# An antibody Fv against a cyanobacterial rhodanese-related sulfurtransferase

The target, a rhodanese-related sulfurtransferase from Cyanophyceae: MINGSRSGHMSLLHGSDFLQKAAAARLQIREVDAKGVKHLIADGATVIDVREAEEFEAGHIPGAINVRSSILSQQAPRILKDQAHSLVVVCAGGNRSAIAALELQALGYTAVASLQAGLRDWPDALVRPVAAGC

The starting Fv, VH and VL: VH: QVQLVQSGAEVKKPGASVKVSCKGSGYTFTSHDMHWVRQAPGQRLEWIGEIKTKSGQAYYNQKFKGRVTLTVDISASTAYMELSSLRSEDTAVYYCARDVGIGRLGNALDVWGQGTLVTVSS VL: DVVMTQSPLSLPVTPGEPASISCRSSQSLDYKFWLKRFNWYLQKPGQSPQLLIYGVSNRASGVPDRFSGSGSGTDFTLKISRVEAEDVGVYYCMQISVISDTFGQGTKVEIK

The site takes in a helix running through Gln74 to Ile79, the loop after it, and neighbouring strand and loop residues. Binder residues carry H: or L: for the heavy or light chain, and target residues have no prefix. Numbering is sequential along each chain, with no antibody scheme applied. Every structure and outcome here is a computed prediction, untested by experiment.

## CDR-H2 and the neighbouring loops

We begin with H:Lys52→Trp, and predicted binding drops relative to the start. A flexible cation in CDR-H2 becomes a bulky aromatic, but neither molecule docks convincingly, so no contact explains the drop. The start remains the current lead.

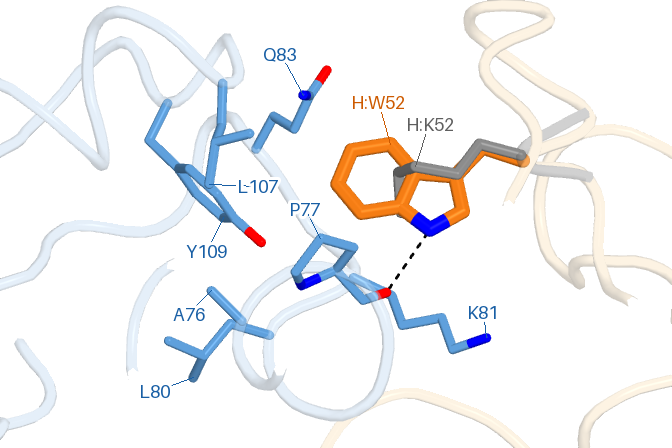
H:Lys52→Trp near Pro77, Leu80 and Lys81, with the old binder laid onto the new pose, the old side chain gray, the new one orange and target residues blue. Dashes in these pictures mark polar contacts in a single prediction; the discussion ignores those that don't recur across predictions.

For the H:Glu50→Asp/H:Tyr59→Asp variant, the computed affinity declines. One substitution shortens an acid and the other replaces a ring with a further negative charge. The placement is still uncertain, and their effects cannot be separated.

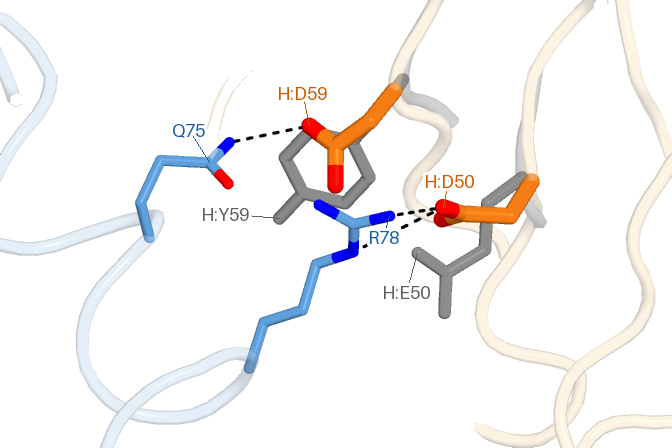
H:Glu50→Asp/H:Tyr59→Asp beside Gln75 and Arg78, with the old binder laid onto the new pose.

The binder bearing H:Asp99→Leu/L:Phe33→Leu is expected to stick less well than the current lead. CDR-H3 gives up a charge and CDR-L1 an aromatic ring, again with no reliable geometry to interpret.

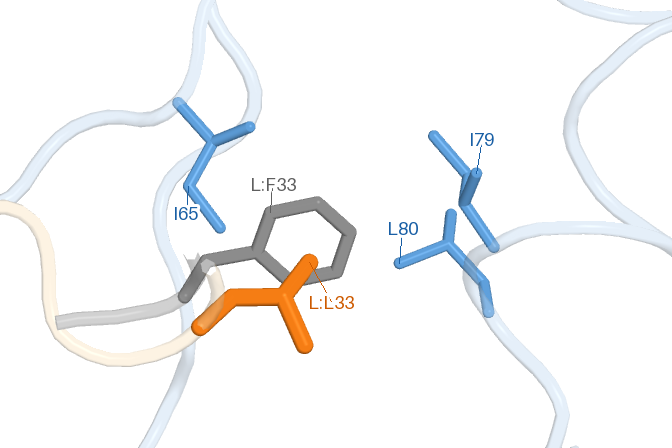
L:Phe33→Leu with Ile65, Ile79 and Leu80.

With H:Tyr59→Gln, binding drops in the model. Glutamine can still hydrogen-bond but lacks tyrosine's broad face. That may be what it misses here, although the complex is too poorly defined to say.

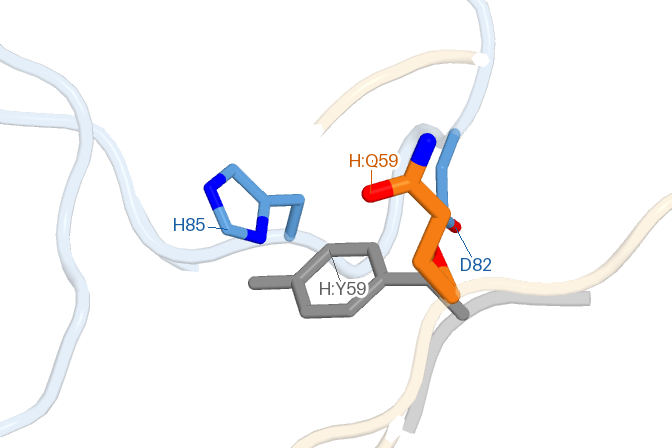
H:Tyr59→Gln near Asp82 and His85, with the old binder superposed on the new pose.

For the H:Gly101→Leu variant, the predicted affinity improves greatly. The Fv now settles into a well-defined position, with the new CDR-H3 leucine lying against Asp82. Since an aspartate is an unlikely hydrophobic partner, I suspect that replacing glycine also restrains the loop, besides adding surface. This becomes the current lead.

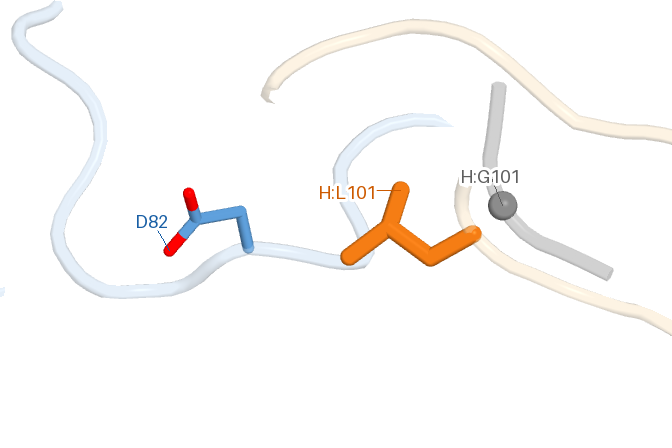
H:Gly101→Leu beside Asp82.

## CDR-L1 and the patch around Ile65 and Ile79

The binder bearing L:Phe33→Ser is predicted to stick far worse than the current lead. The phenylalanine spans Thr46, Ile65 and Leu80, whereas serine reaches only Ile65. Elsewhere, H:Asn107 leaves Lys81 and the L:Val98 backbone loses its hydrogen bond to Arg78. New contacts of H:Trp47 with Arg78, H:Leu105 with Thr46 and L:Tyr31 with Phe56 do not compensate. This largely nonpolar patch seems to need a large hydrophobic cover.

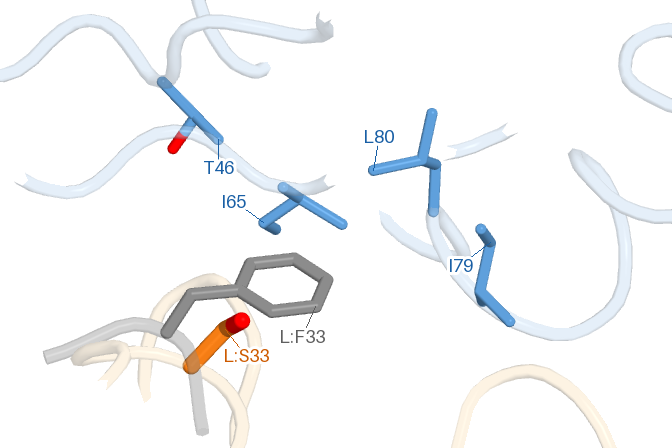
L:Phe33→Ser among Thr46, Ile65, Ile79 and Leu80.

With L:Arg37→Leu, modelled binding falls sharply. The arginine hydrogen-bonds to the backbone of Ile79, while leucine, shorter and without a side-chain donor, finds no lasting partner. L:Val98 also slips off Ile79, though L:Tyr31 picks up Phe56 and Ala64. The arginine probably fastens the light chain to the end of the helix.

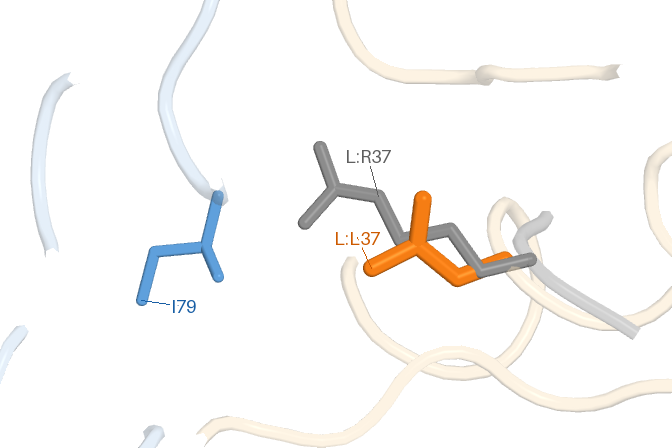
L:Arg37→Leu beside Ile79.

## Around the helix and Lys81

For the H:Glu50→Met/L:Trp34→Gly variant, the computed affinity declines steeply. In the current lead, H:Glu50 rests against Arg78 and forms salt bridges with it and Lys81, while L:Trp34 covers Ile65. Without that charge and that ring, the Fv no longer has a dependable placement. Either loss could be responsible.

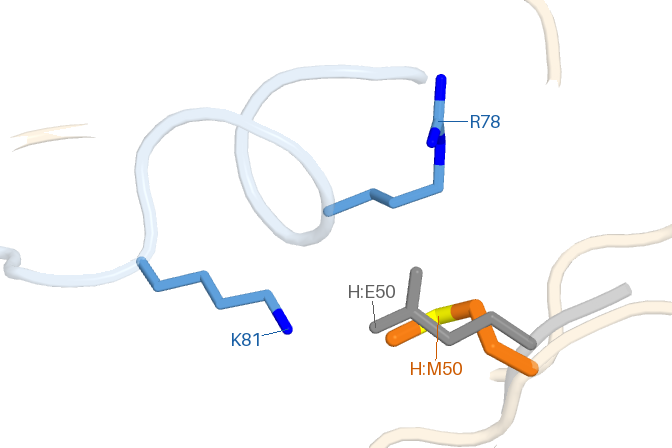
H:Glu50→Met with Arg78 and Lys81.

The binder bearing H:Glu50→Val alone is expected to stick far worse than the current lead. Its docking becomes uncertain even with L:Trp34 present, so replacing the glutamate is enough to do the damage. A short, neutral branch presumably leaves Arg78 and Lys81 without their shared countercharge.

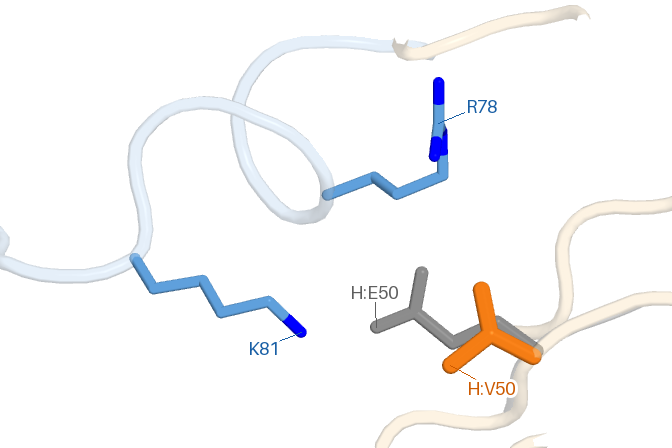
H:Glu50→Val near Arg78 and Lys81, with the variant laid onto the earlier design's pose.

With L:Val98→Phe, predicted binding drops. This CDR-L3 valine nestles against Val67, Gln75 and Ile79, and its backbone hydrogen-bonds to Arg78. Phenylalanine keeps all of that and adds Ile65, so the contacts do not explain the decline. The ring may simply be an awkward fit.

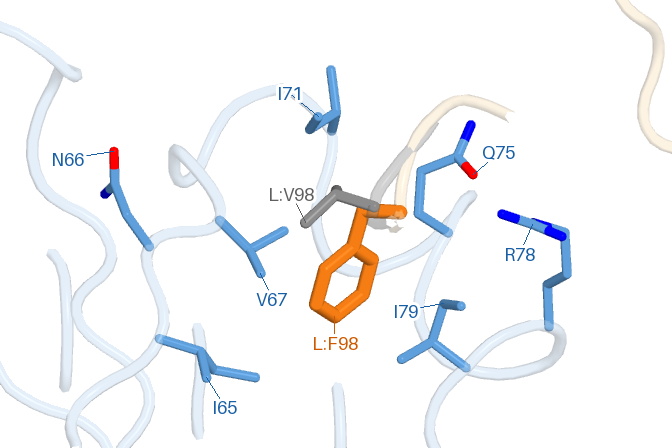
L:Val98→Phe among Ile65, Val67, Gln75, Arg78 and Ile79.

For the H:Asp33→Ile variant, the modelled affinity falls a long way. The CDR-H1 aspartate forms a salt bridge with Lys81, which isoleucine cannot do, and the complex loses its definition. Apparently the other acids nearby cannot stand in for this one.

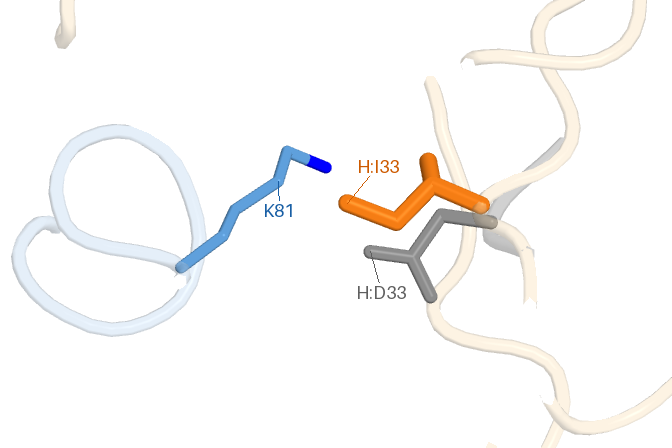
H:Asp33→Ile beside Lys81, with the variant superposed on the earlier design's pose.

The binder bearing H:Lys52→Leu/L:Ile99→Leu is predicted to stick better than the current lead. H:Lys52 touches Pro77 and hydrogen-bonds to its backbone, but also brings a positive charge close to Lys81. Leucine keeps the packing while giving up both the bond and the charge. In CDR-L3, L:Ile99 only grazes Gln75 and Arg78, whereas leucine sits properly against Gln75. Elsewhere, H:Trp47 meets Arg78 and L:Tyr31 meets His60, while H:Asp99 loses its salt bridge to Lys81.

Relief of repulsion and a closer CDR-L3 fit are both plausible causes, and neither is isolated. Both substitutions go forward in the current lead.

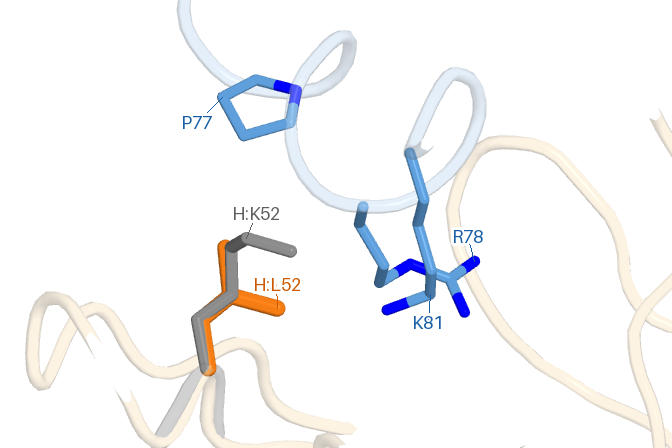
H:Lys52→Leu with Pro77, Arg78 and Lys81.

## CDR-H3 and the light-chain loops

With H:Leu101→Phe/H:Asn107→Ser, binding drops heavily in the model. The phenylalanine lies against Lys81 instead of leucine's partner Asp82, and the serine hardly reaches Lys81, where asparagine makes good contact. H:Asp99 regains its salt bridge, but H:Tyr59 loses its packing against Gln74, L:Ser28 against Val130 and L:Phe33 against Leu80. Such scattered losses suggest that the whole Fv shifts, through either substitution or both.

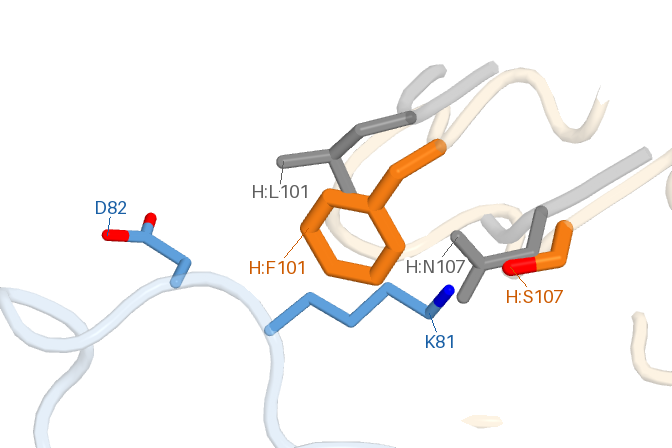
H:Leu101→Phe/H:Asn107→Ser beside Lys81 and Asp82.

For the H:Asp99→Leu/L:Tyr31→Ser variant, the predicted affinity declines severely. In the current lead, H:Asp99 merely brushes Lys81, while L:Tyr31 lies across Phe56, His60 and Gly63 and hydrogen-bonds to His60. The variant cannot be placed reliably, and this comparison alone does not tell us which substitution matters.

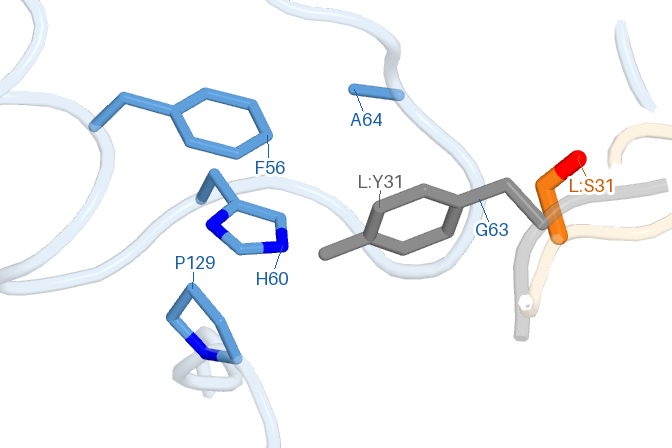
L:Tyr31→Ser near Phe56, His60 and Gly63, with the variant laid onto the earlier design's pose.

The binder bearing only L:Tyr31→Ser is expected to stick better than the current lead, and takes its place. Serine gives up Phe56 and His60, stays against Gly63 and gains a hydrogen bond to its backbone. A short hydroxyl side chain may suit the exposed main chain of a glycine better than a long ring does.

The preceding variant differs from this one only by H:Asp99→Leu, which therefore accounts for the gap between them. The aspartate's light contact hardly explains so large an effect; perhaps it supports CDR-H3 or balances charge near Lys81.

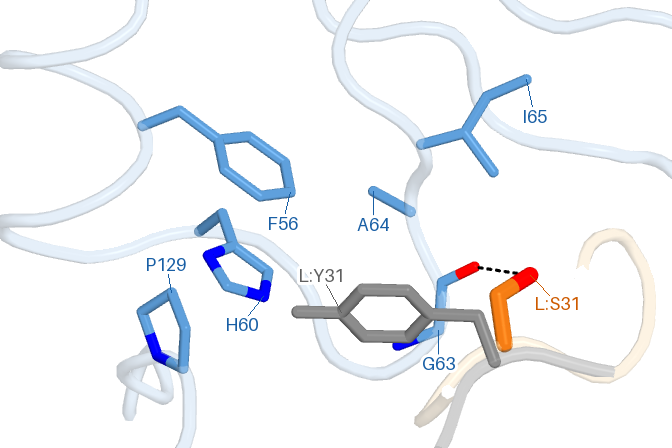
L:Tyr31→Ser with Phe56, His60, Gly63 and Ala64.

With H:Asp99→Leu/L:Ser97→Gly, computed binding falls far below that of the current lead. Before the change, H:Asp99 rests on Lys81 and the L:Ser97 backbone hydrogen-bonds to Arg78; afterwards no convincing arrangement emerges. Glycine could in principle keep a backbone bond, though it might loosen CDR-L3. Losing the aspartate may well be sufficient, so the glycine's own effect remains unknown.

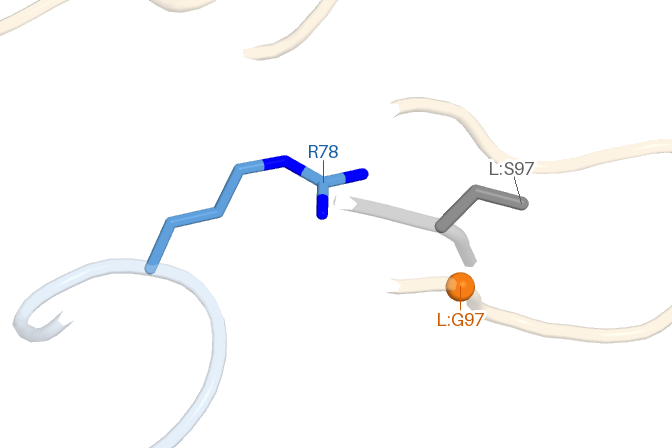
L:Ser97→Gly beside Arg78.

## The interface as a whole

The best design carries H:Lys52→Leu/H:Gly101→Leu/L:Tyr31→Ser/L:Ile99→Leu. It docks in a well-defined way and is predicted to bind far better than the start.

Its sequence: VH: QVQLVQSGAEVKKPGASVKVSCKGSGYTFTSHDMHWVRQAPGQRLEWIGEILTKSGQAYYNQKFKGRVTLTVDISASTAYMELSSLRSEDTAVYYCARDVLIGRLGNALDVWGQGTLVTVSS VL: DVVMTQSPLSLPVTPGEPASISCRSSQSLDSKFWLKRFNWYLQKPGQSPQLLIYGVSNRASGVPDRFSGSGSGTDFTLKISRVEAEDVGVYYCMQISVLSDTFGQGTKVEIK

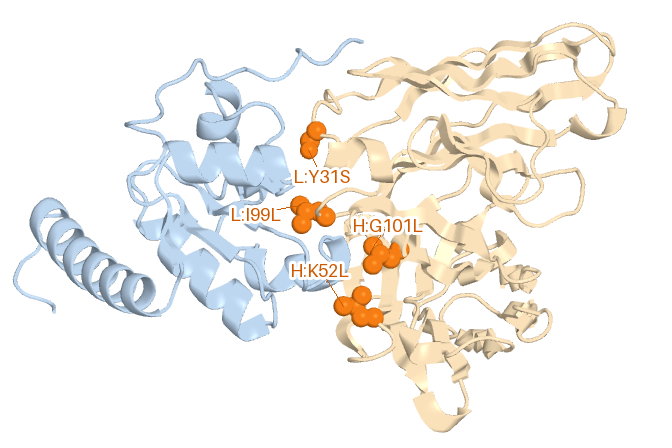
The whole final complex, with the target pale blue, the binder pale orange and the side chains that differ from the start as orange spheres.

The predictions favor an acidic surround for Arg78 and Lys81. H:Glu50 pairs with both, H:Asp33 with Lys81, and H:Asp99 appears to matter even without a salt bridge. Further ion pairs join L:Asp101 to Arg78 and H:Arg104 to Asp82, though no variant tests them. Along the helix, L:Arg37 should remain a long donor to the Ile79 backbone, while H:Tyr59 bonds to the Gln74 backbone and lies over Gln75 and Arg78.

Around this polar centre, the models prefer carefully sized side chains: leucine at H:101, a large hydrophobic ring at L:33, compact valine at L:98 and a small hydrogen-bonding serine at L:31. Leucines at H:52 and L:99 are favored as a pair. The changes to avoid are making the acids around Lys81 hydrophobic, stripping CDR-L1 of its phenylalanine or arginine, and assuming that a larger ring will help because it touches more of the target.